Target, UPF0102 protein A3F18_02925 from Bacteria: MSLQRGLKAEEVAKNYLIKNGLKWIGSNYRSRFGEIDLIMTEKTSLVFVEVRYRRSLDFGLAYETISAKKKRKLRLTALQYIAHNKLYQNTPLRFDVIGLQGEPMLIEWIKNAF

Starting minibinder, 77 residues: SDEREDIRKLLRLFRKDRKEIEAGAKVDKARFEREVKKAGGADRRKLIEDYEVRKKGRKYYIRLLREAERELEEMLA

Modelled complex:
């Protein structure tokens, strides 16, 4: 169930970003340290996207910022990607978060989340 | 261990990448300066805008690489 919901959440996030003018480059890029859910471009920027599916609003869970440890893992993974894909070495880069919550899914897009 | 060797490989990759970008920045600056002297009007404005985007991207990327290198060095200490 969590795997199926995670795959649905990533697809929803990808399609939402495409609808908002971003171009999809790749998904689920891995390093020893972690995984980047989506890699997109917006005009001249390379955008690494973390997709988060949140629990029900009934619990009032904080829409937590990503932990410092997780941010470190994402940065290391993204830097590995760029080092292996030199096309992007002069491209501005940023990290975005797509939060998805509930059914129907509410979408929150936080640009430059870290 | 295999983990430590992977960390060493990544550290070498990041250092190489950063040095290449730093060297490339000098070449790009010199090329930009030559091209902008020859350009006028809208062409000049676009050259400047495009260069500033590249420069900003490199500066941020170099900063992230330096931070990552420090973190990897600490893991190996």
């Amino acid at each position: 169930m969590s795997l199926q919901r995670g795959l649905k959440a990533e697809e929803v996030a990808k399609n939402y970003l495409i609808k908002n003018g971003l171009k999809w480059i790749g998904s689920n890029y891995r390093s020893r340290f972690g995984e980047i859910d989506l890699i997109m471009t917006e005009k001249t920027s390379l955008v690494f996207v973390e997709v988060r599916y949140r629990r029900s609003l009934d619990f009032g869970l904080a829409y937590e910022t990503i932990s410092a440890k997780k941010k470190r893992k994402l940065r290391l993974t993204a830097l590995q990607y760029i080092a292996h894909n030199k096309l992007y070495q002069n491209t501005p880069l940023r990290f975005d978060v797509i939060g998805l919550q509930g059914e129907p899914m509410l979408i929150e897009w936080i640009k430059n989340a870290f | 261990s295999d983990e430590r060797e992977d960390i060493r490989k990544l550290l070498r990759l990041f250092r190489k990448d950063r040095k290449e970008i730093e060297a490339g920045a000098k070449v790009d600056k010199a090329r930009f300066e030559r091209e902008v002297k020859k350009a006028g009007g809208a062409d000049r404005r676009k050259l400047i805008e495009d260069y500033e985007v590249r420069k900003k991207g490199r500066k941020y990327y170099i900063r992230l690489l330096r931070e990552a290198e420090r973190e990897l060095e600490e893991m190996l200490a």

The site centres on a target helix bearing Leu76, Leu79, Gln80, Ile82 and Ala83. Flanking it are the target's Arg32–Phe33 loop and a loop from Lys86 to Pro92 that leads into a strand at Leu93. The binder covers this surface with two helices.

All structures here are predictions, and effects on binding are judged from their computed interfaces, not measured. Each variant is compared with the parent sequence, the best design so far, and its mutations carry forward only if it improves on that parent.

## Variant 1: I21N

Ile21, in binder helix 1, rests against target Gln89. I21N on the target: probable wash in predicted binding. Asn21 only grazes target Gln89 and Asn90, and nearby binder residues Asp17 and Glu20 lose their polar contacts. This edge of the interface appears forgiving.

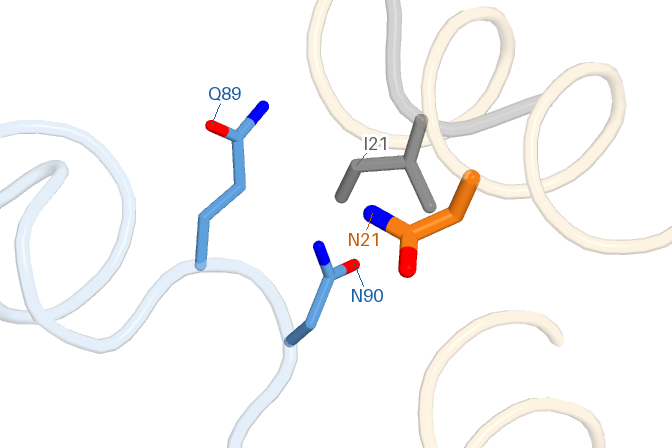
I21N beside target Gln89 and Asn90, with the old side chain gray, the new one orange and target residues blue. In every panel, a dashed line is a polar contact in that particular model; the text counts only contacts that most of the models share.

## Variant 2: I7E and F14L

In helix 1, Ile7 brushes target Phe33, while Phe14 lies on target Leu79 and Gln80. With I7E and F14L, predicted binding comes out far weaker than for the parent sequence. Glu7 gains a salt bridge to target Arg32 and packing on Phe33, but Leu14 keeps only target Leu79. Losing the broad ring may outweigh the gains, although the mutations are not separated.

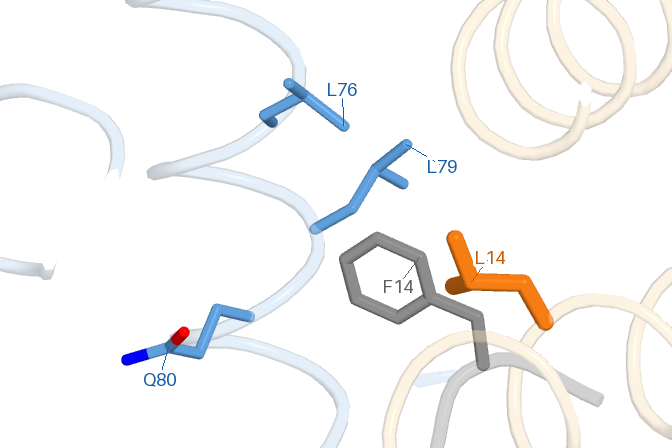
F14L with target Leu76, Leu79 and Gln80.

## Variant 3: Y61F and A68Y

In helix 2, Tyr61 contacts target Leu79, Ile82, Gln89 and Leu93, and Ala68 just reaches target Leu76 and Leu79. Introducing Y61F and A68Y decreases predicted affinity. The binder sits differently: Tyr68 takes over most of Tyr61's partners, and Phe61 moves to target Tyr88. The added ring may compete for the same hydrophobic patch.

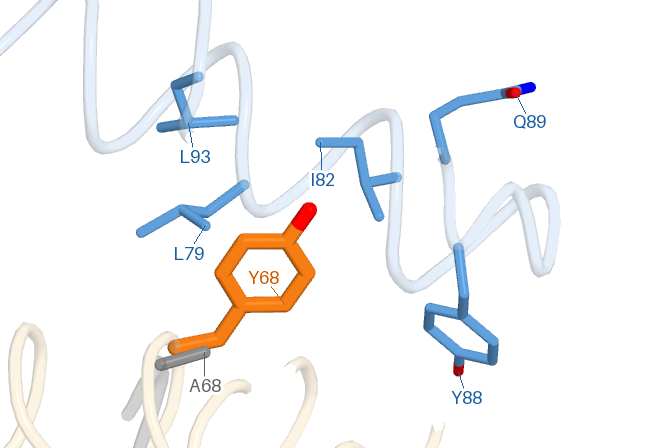
A68Y with target Leu79, Ile82 and Leu93, the old binder overlaid on the new pose.

## Variant 4: Y61W and L72H

Tyr61 covers the patch around target Ile82, and Leu72, further along helix 2, meets target Phe33. Y61W with L72H on the target: probable large impairment of predicted binding. The binder cannot be placed reliably, so no contacts explain the result.

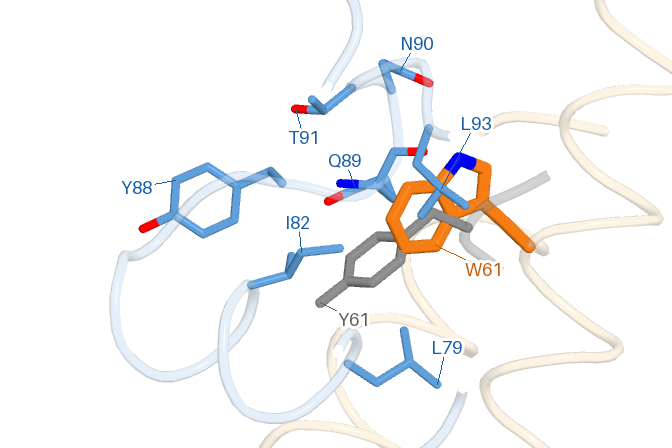
Y61W with target Leu79, Ile82, Gln89 and Leu93.

## Variant 5: F14Y

This mutation adds a hydroxyl to the binder ring lying on target Leu79 and Gln80. With F14Y, modelled binding comes out far weaker. Tyr14 hydrogen-bonds to the target backbone at Leu76 and Gln80, while binder Leu13, Asp17 and Glu20 each lose a contact. Accommodating the hydroxyl probably disturbs the seating of helix 1.

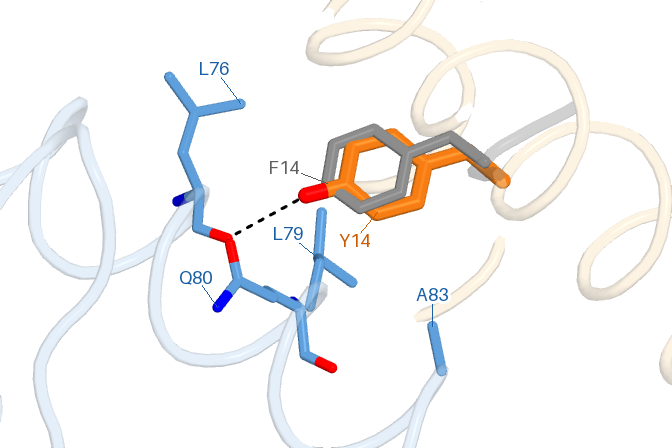
F14Y with target Leu76, Leu79, Gln80 and Ala83.

## Variant 6: L13Y and L72V

Leu13, in helix 1, sits against target Ala83 and His84, and binder Leu72 against target Phe33. Introducing L13Y and L72V lowers expected affinity. Tyr13 retains only target Ala83, and the shorter Val72 leaves target Phe33, merely skimming Leu76. Either loss of packing could be responsible.

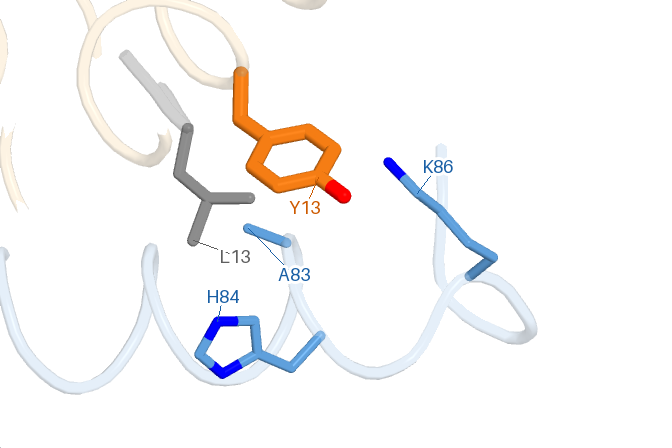
L13Y with target Ala83, His84 and Lys86.

## Variant 7: I21S and M75R

Ile21 touches target Gln89, and Met75, near the end of helix 2, touches target Phe33. I21S with M75R on the target: a predicted wash. Ser21 makes only glancing contact, while Arg75 still lies against target Phe33, perhaps because its long side chain can stand in for methionine.

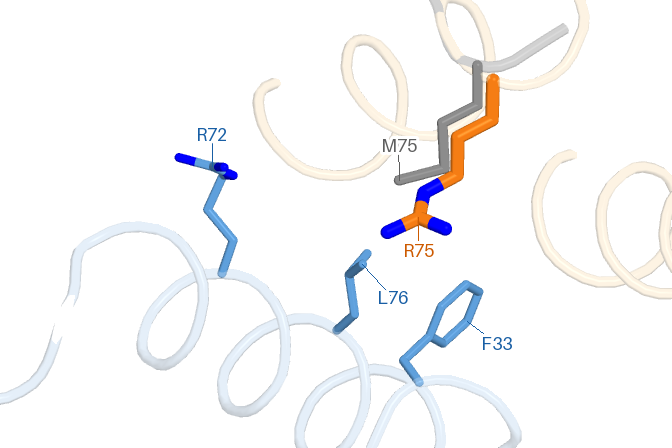
M75R with target Phe33, Arg72 and Leu76.

## Variant 8: A68V

Binder Ala68 lightly touches target Leu76 and Leu79. With A68V, predicted binding comes out far weaker than for the parent sequence. Val68 presses on both leucines, but binder Leu72 and Met75 come off target Phe33. The extra bulk likely props the end of helix 2 away.

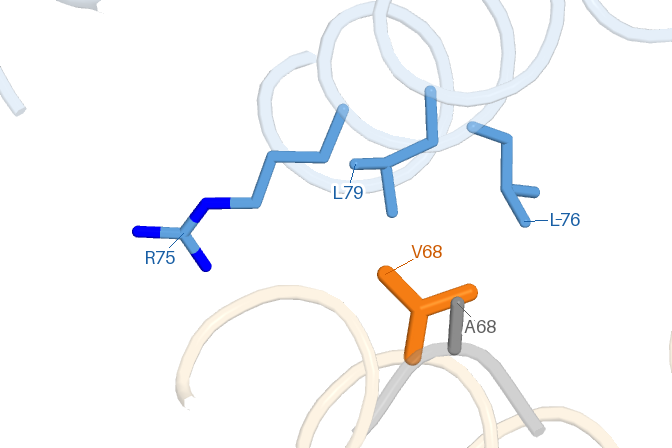
A68V with target Arg75, Leu76 and Leu79.

## Variant 9: Y61R

Binder Tyr61 lies across target Leu79, Ile82, Gln89 and Leu93. Introducing Y61R increases predicted affinity, and this variant becomes the parent sequence. Arg61 keeps the packing on target Ile82 and Leu93 and hydrogen-bonds to the target backbone at Gln89 and Thr91. Arginine seems to suit both surfaces, with an aliphatic stem for the hydrophobic patch and a guanidinium tip for the loop's carbonyls.

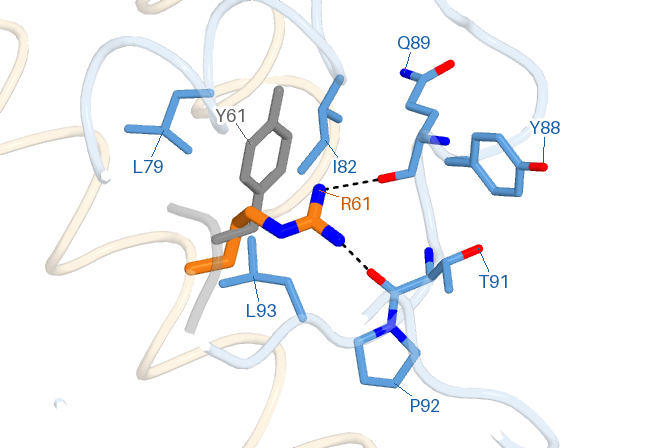
Y61R with target Ile82, Gln89, Thr91 and Leu93.

## Variant 10: D17E

In the new parent, Asp17 of helix 1 forms a salt bridge with target Lys86. D17E on the target: probable impairment of modelled binding. Glu17 loses the bridge and scarcely meets target Ile82 and Gln89. The charge is unchanged, so the longer side chain may fit poorly.

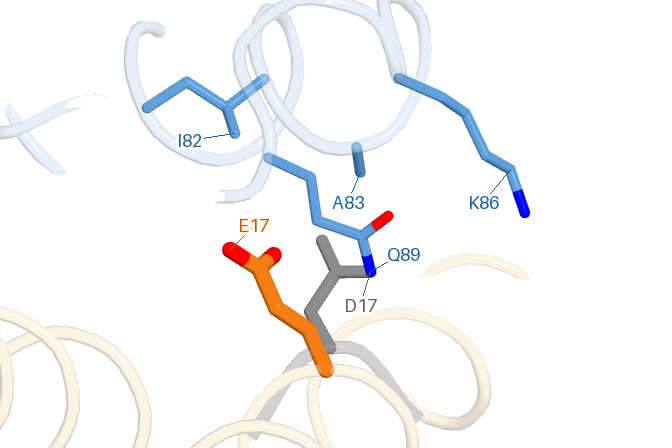
D17E with target Ile82, Ala83, Lys86 and Gln89.

## Variant 11: I21V

Binder Ile21 has no consistent target contact in this parent. With I21V, predicted binding comes out about equal. Val21 grazes target Gln89. Binder Asp17 loses its bridge to target Lys86, which may be dispensable or offset by a new bond from Arg61 to the target backbone at Tyr88.

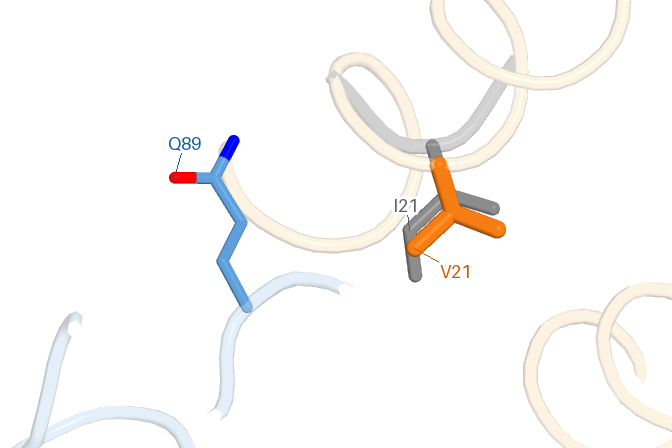
I21V with target Gln89.

## Variant 12: E20T and Y60V

Glu20, in helix 1, hydrogen-bonds to target Gln89. Tyr60, in helix 2, rests on target Leu93 and bonds to the target backbone at Phe114. Introducing E20T and Y60V leaves predicted affinity essentially unchanged. Thr20 hardly reaches target Gln89 and Val60 has no stable partner, suggesting that neither original side chain contributes much.

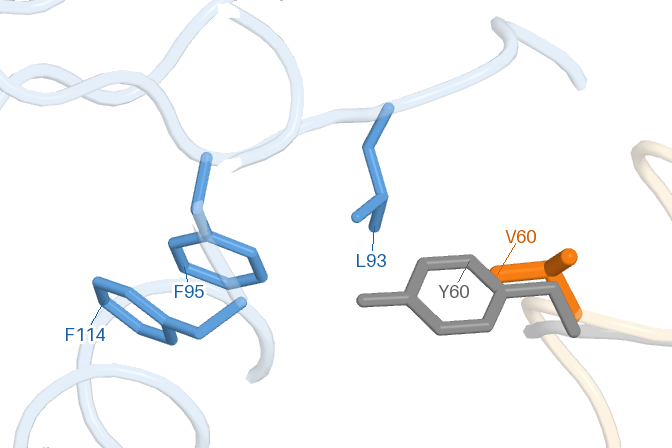
Y60V with target Leu93, Phe95 and Phe114.

## Variant 13: E20S

This mutation shortens and neutralizes binder Glu20, a partner of target Gln89. E20S on the target: probable wash, as computed. Ser20 keeps the hydrogen bond, so the charge appears unnecessary.

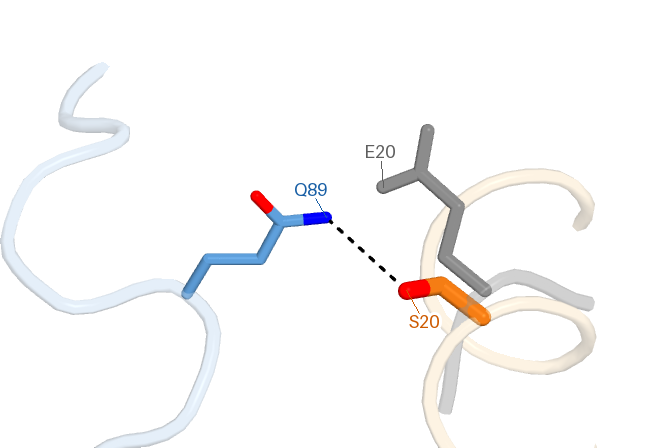
E20S with target Gln89.

## Variant 14: V53N and Y60Q

In helix 2, Val53 now lacks a regular partner, while Tyr60 contacts target Leu93 and Phe114. With V53N and Y60Q, predicted binding comes out stronger, and both join Y61R in the parent sequence. Asn53 hydrogen-bonds to the side chain and backbone of target Thr44 and nestles against it and Pro92. Gln60 rests on target Leu93 and bonds to its backbone. Both amides plausibly anchor this flank, though their shares are not separated here.

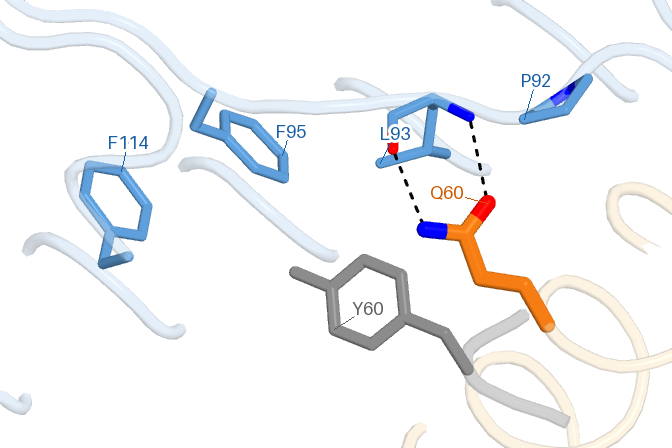
Y60Q with target Pro92, Leu93, Phe95 and Phe114.

## Variant 15: Q60H and R61Y

Gln60 holds target Leu93, while Arg61 touches target Ile82 and bonds to the target backbone at Tyr88, Gln89 and Thr91. Introducing Q60H and R61Y decreases computed affinity. His60 preserves glutamine's contacts. Tyr61 packs more broadly and bonds to the backbone of target Ala83, but gives up the loop hydrogen bonds. That loss is a plausible cause, consistent with variant 9.

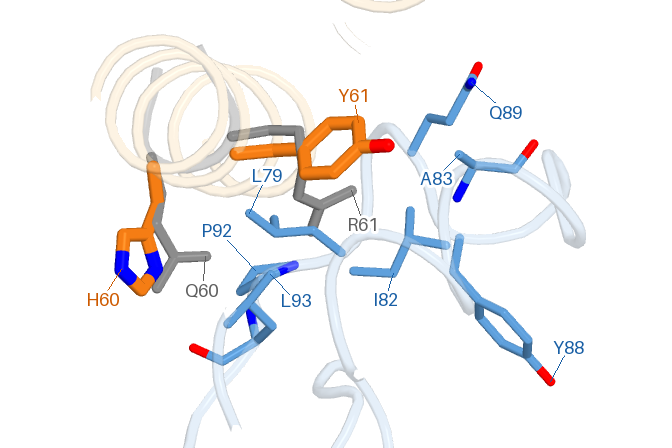
R61Y and Q60H with target Leu79, Ile82, Ala83, Gln89 and Leu93.

## Variant 16: D17S

Binder Asp17 now touches target Ala83, pairs with Lys86 and hydrogen-bonds to Gln89. D17S on the target: a predicted wash. Ser17 only brushes target Ala83 and Gln89. Aspartate's contacts seem expendable, which points to glutamate's length as the problem in variant 10.

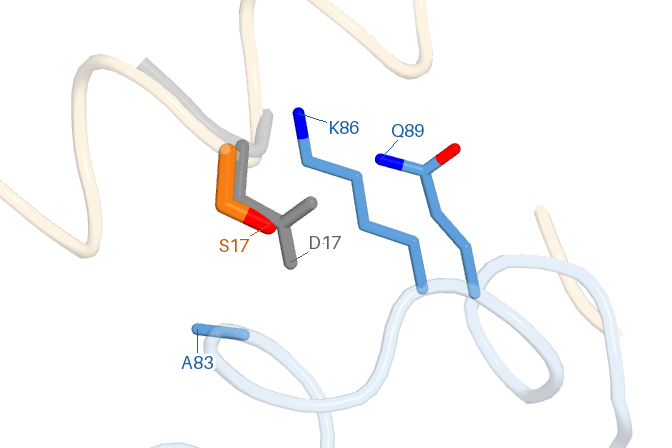
D17S with target Ala83, Lys86 and Gln89.

## Variant 17: D17S and N53S

The same mutation is paired with one at binder Asn53, which engages target Thr44 and Pro92. With D17S and N53S, expected binding comes out weaker. Both serines make only faint contact, and the bonds to target Thr44 disappear. Since D17S alone is neutral, N53S is the likely cause, with serine probably too short to make those bonds.

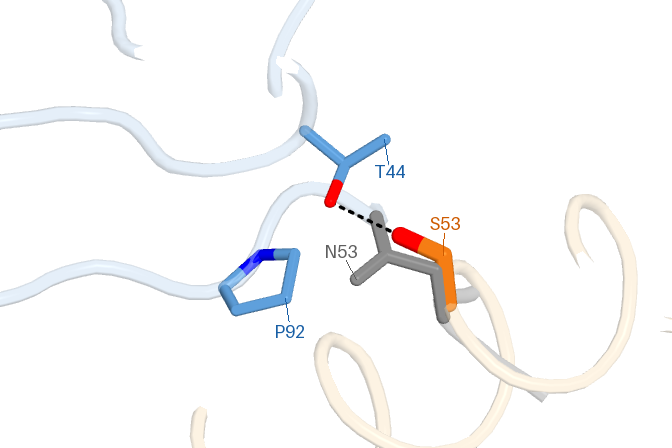
N53S with target Thr44 and Pro92.

## Variant 18: D6H and I7T

Early in helix 1, Asp6 forms a salt bridge with target Arg32, and Ile7 skims target Phe33. Introducing D6H and I7T leaves modelled affinity about the same. His6 lies against target Arg32 without the bridge, and Thr7 makes no lasting contact. The charge pair apparently adds little.

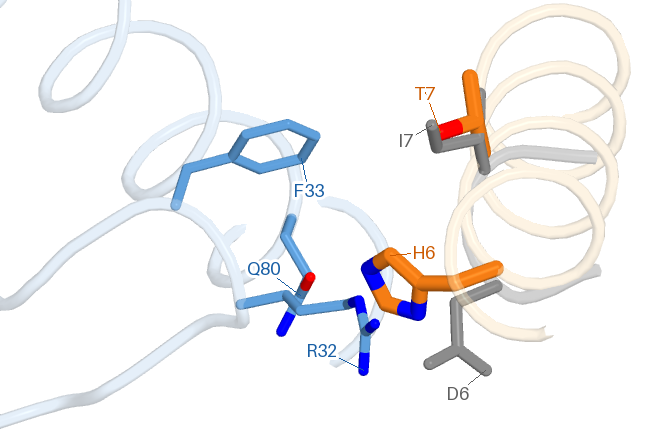
D6H and I7T with target Arg32, Phe33 and Gln80.

## Variant 19: I21T and Q60K

Ile21 rests on target Gln89, and Gln60 both contacts target Leu93 and bonds to its backbone. I21T with Q60K on the target: probable large impairment of predicted binding. Both new side chains barely reach the target, and binder Leu13 and Asp17 lose target Ala83. Position 21 tolerates other mutations, so suspicion falls on Lys60, perhaps for its positive charge beside binder Arg61, but it is not tested alone.

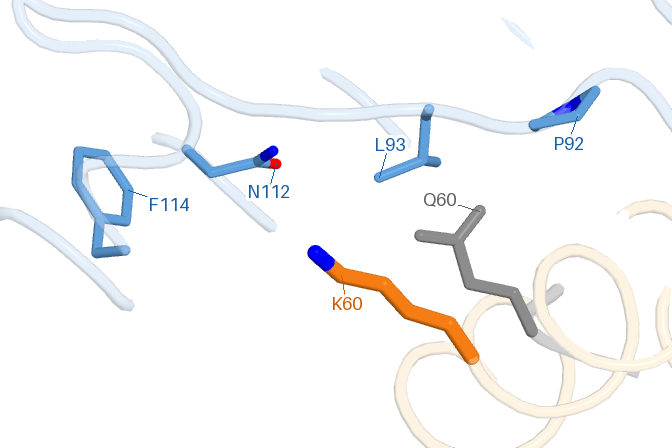
Q60K with target Pro92, Leu93, Asn112 and Phe114.

## Final design

The best design is variant 14, carrying V53N, Y60Q and Y61R, with predicted binding far better than at the start.

Final sequence: SDEREDIRKLLRLFRKDRKEIEAGAKVDKARFEREVKKAGGADRRKLIEDYENRKKGRKQRIRLLREAERELEEMLA

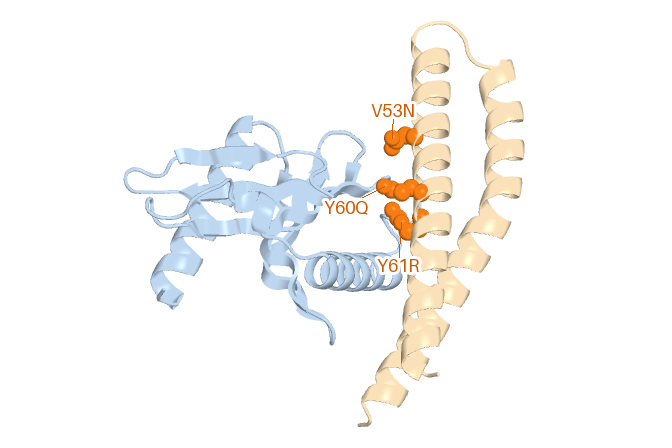
The final complex, with the target pale blue, the binder pale orange and the V53N, Y60Q and Y61R side chains as orange spheres.

## What the target wants

The predictions favor a closely fitted hydrophobic centre bordered by hydrogen bonds to the target backbone. At the centre, they favor phenylalanine at binder position 14 against target Leu79 and Gln80, and a small alanine at binder position 68. Binder leucines at 13 and 72 also look worth keeping, though they are only changed alongside other positions. At the border, they favor Arg61 for the target's Tyr88–Thr91 loop, Asn53 for target Thr44 and, less certainly, a neutral polar residue such as Gln60 for target Leu93.

Binder positions 6, 7, 20, 21 and 75 accept some changes with little predicted effect, and position 17 accepts serine but disfavors glutamate. The predictions argue against a hydroxyl on the ring at 14, added bulk at 68, a shorter side chain at 53 and a return to an aromatic residue at 61. On the weaker evidence of paired mutations, they also disfavor leucine at 14 and lysine at 60.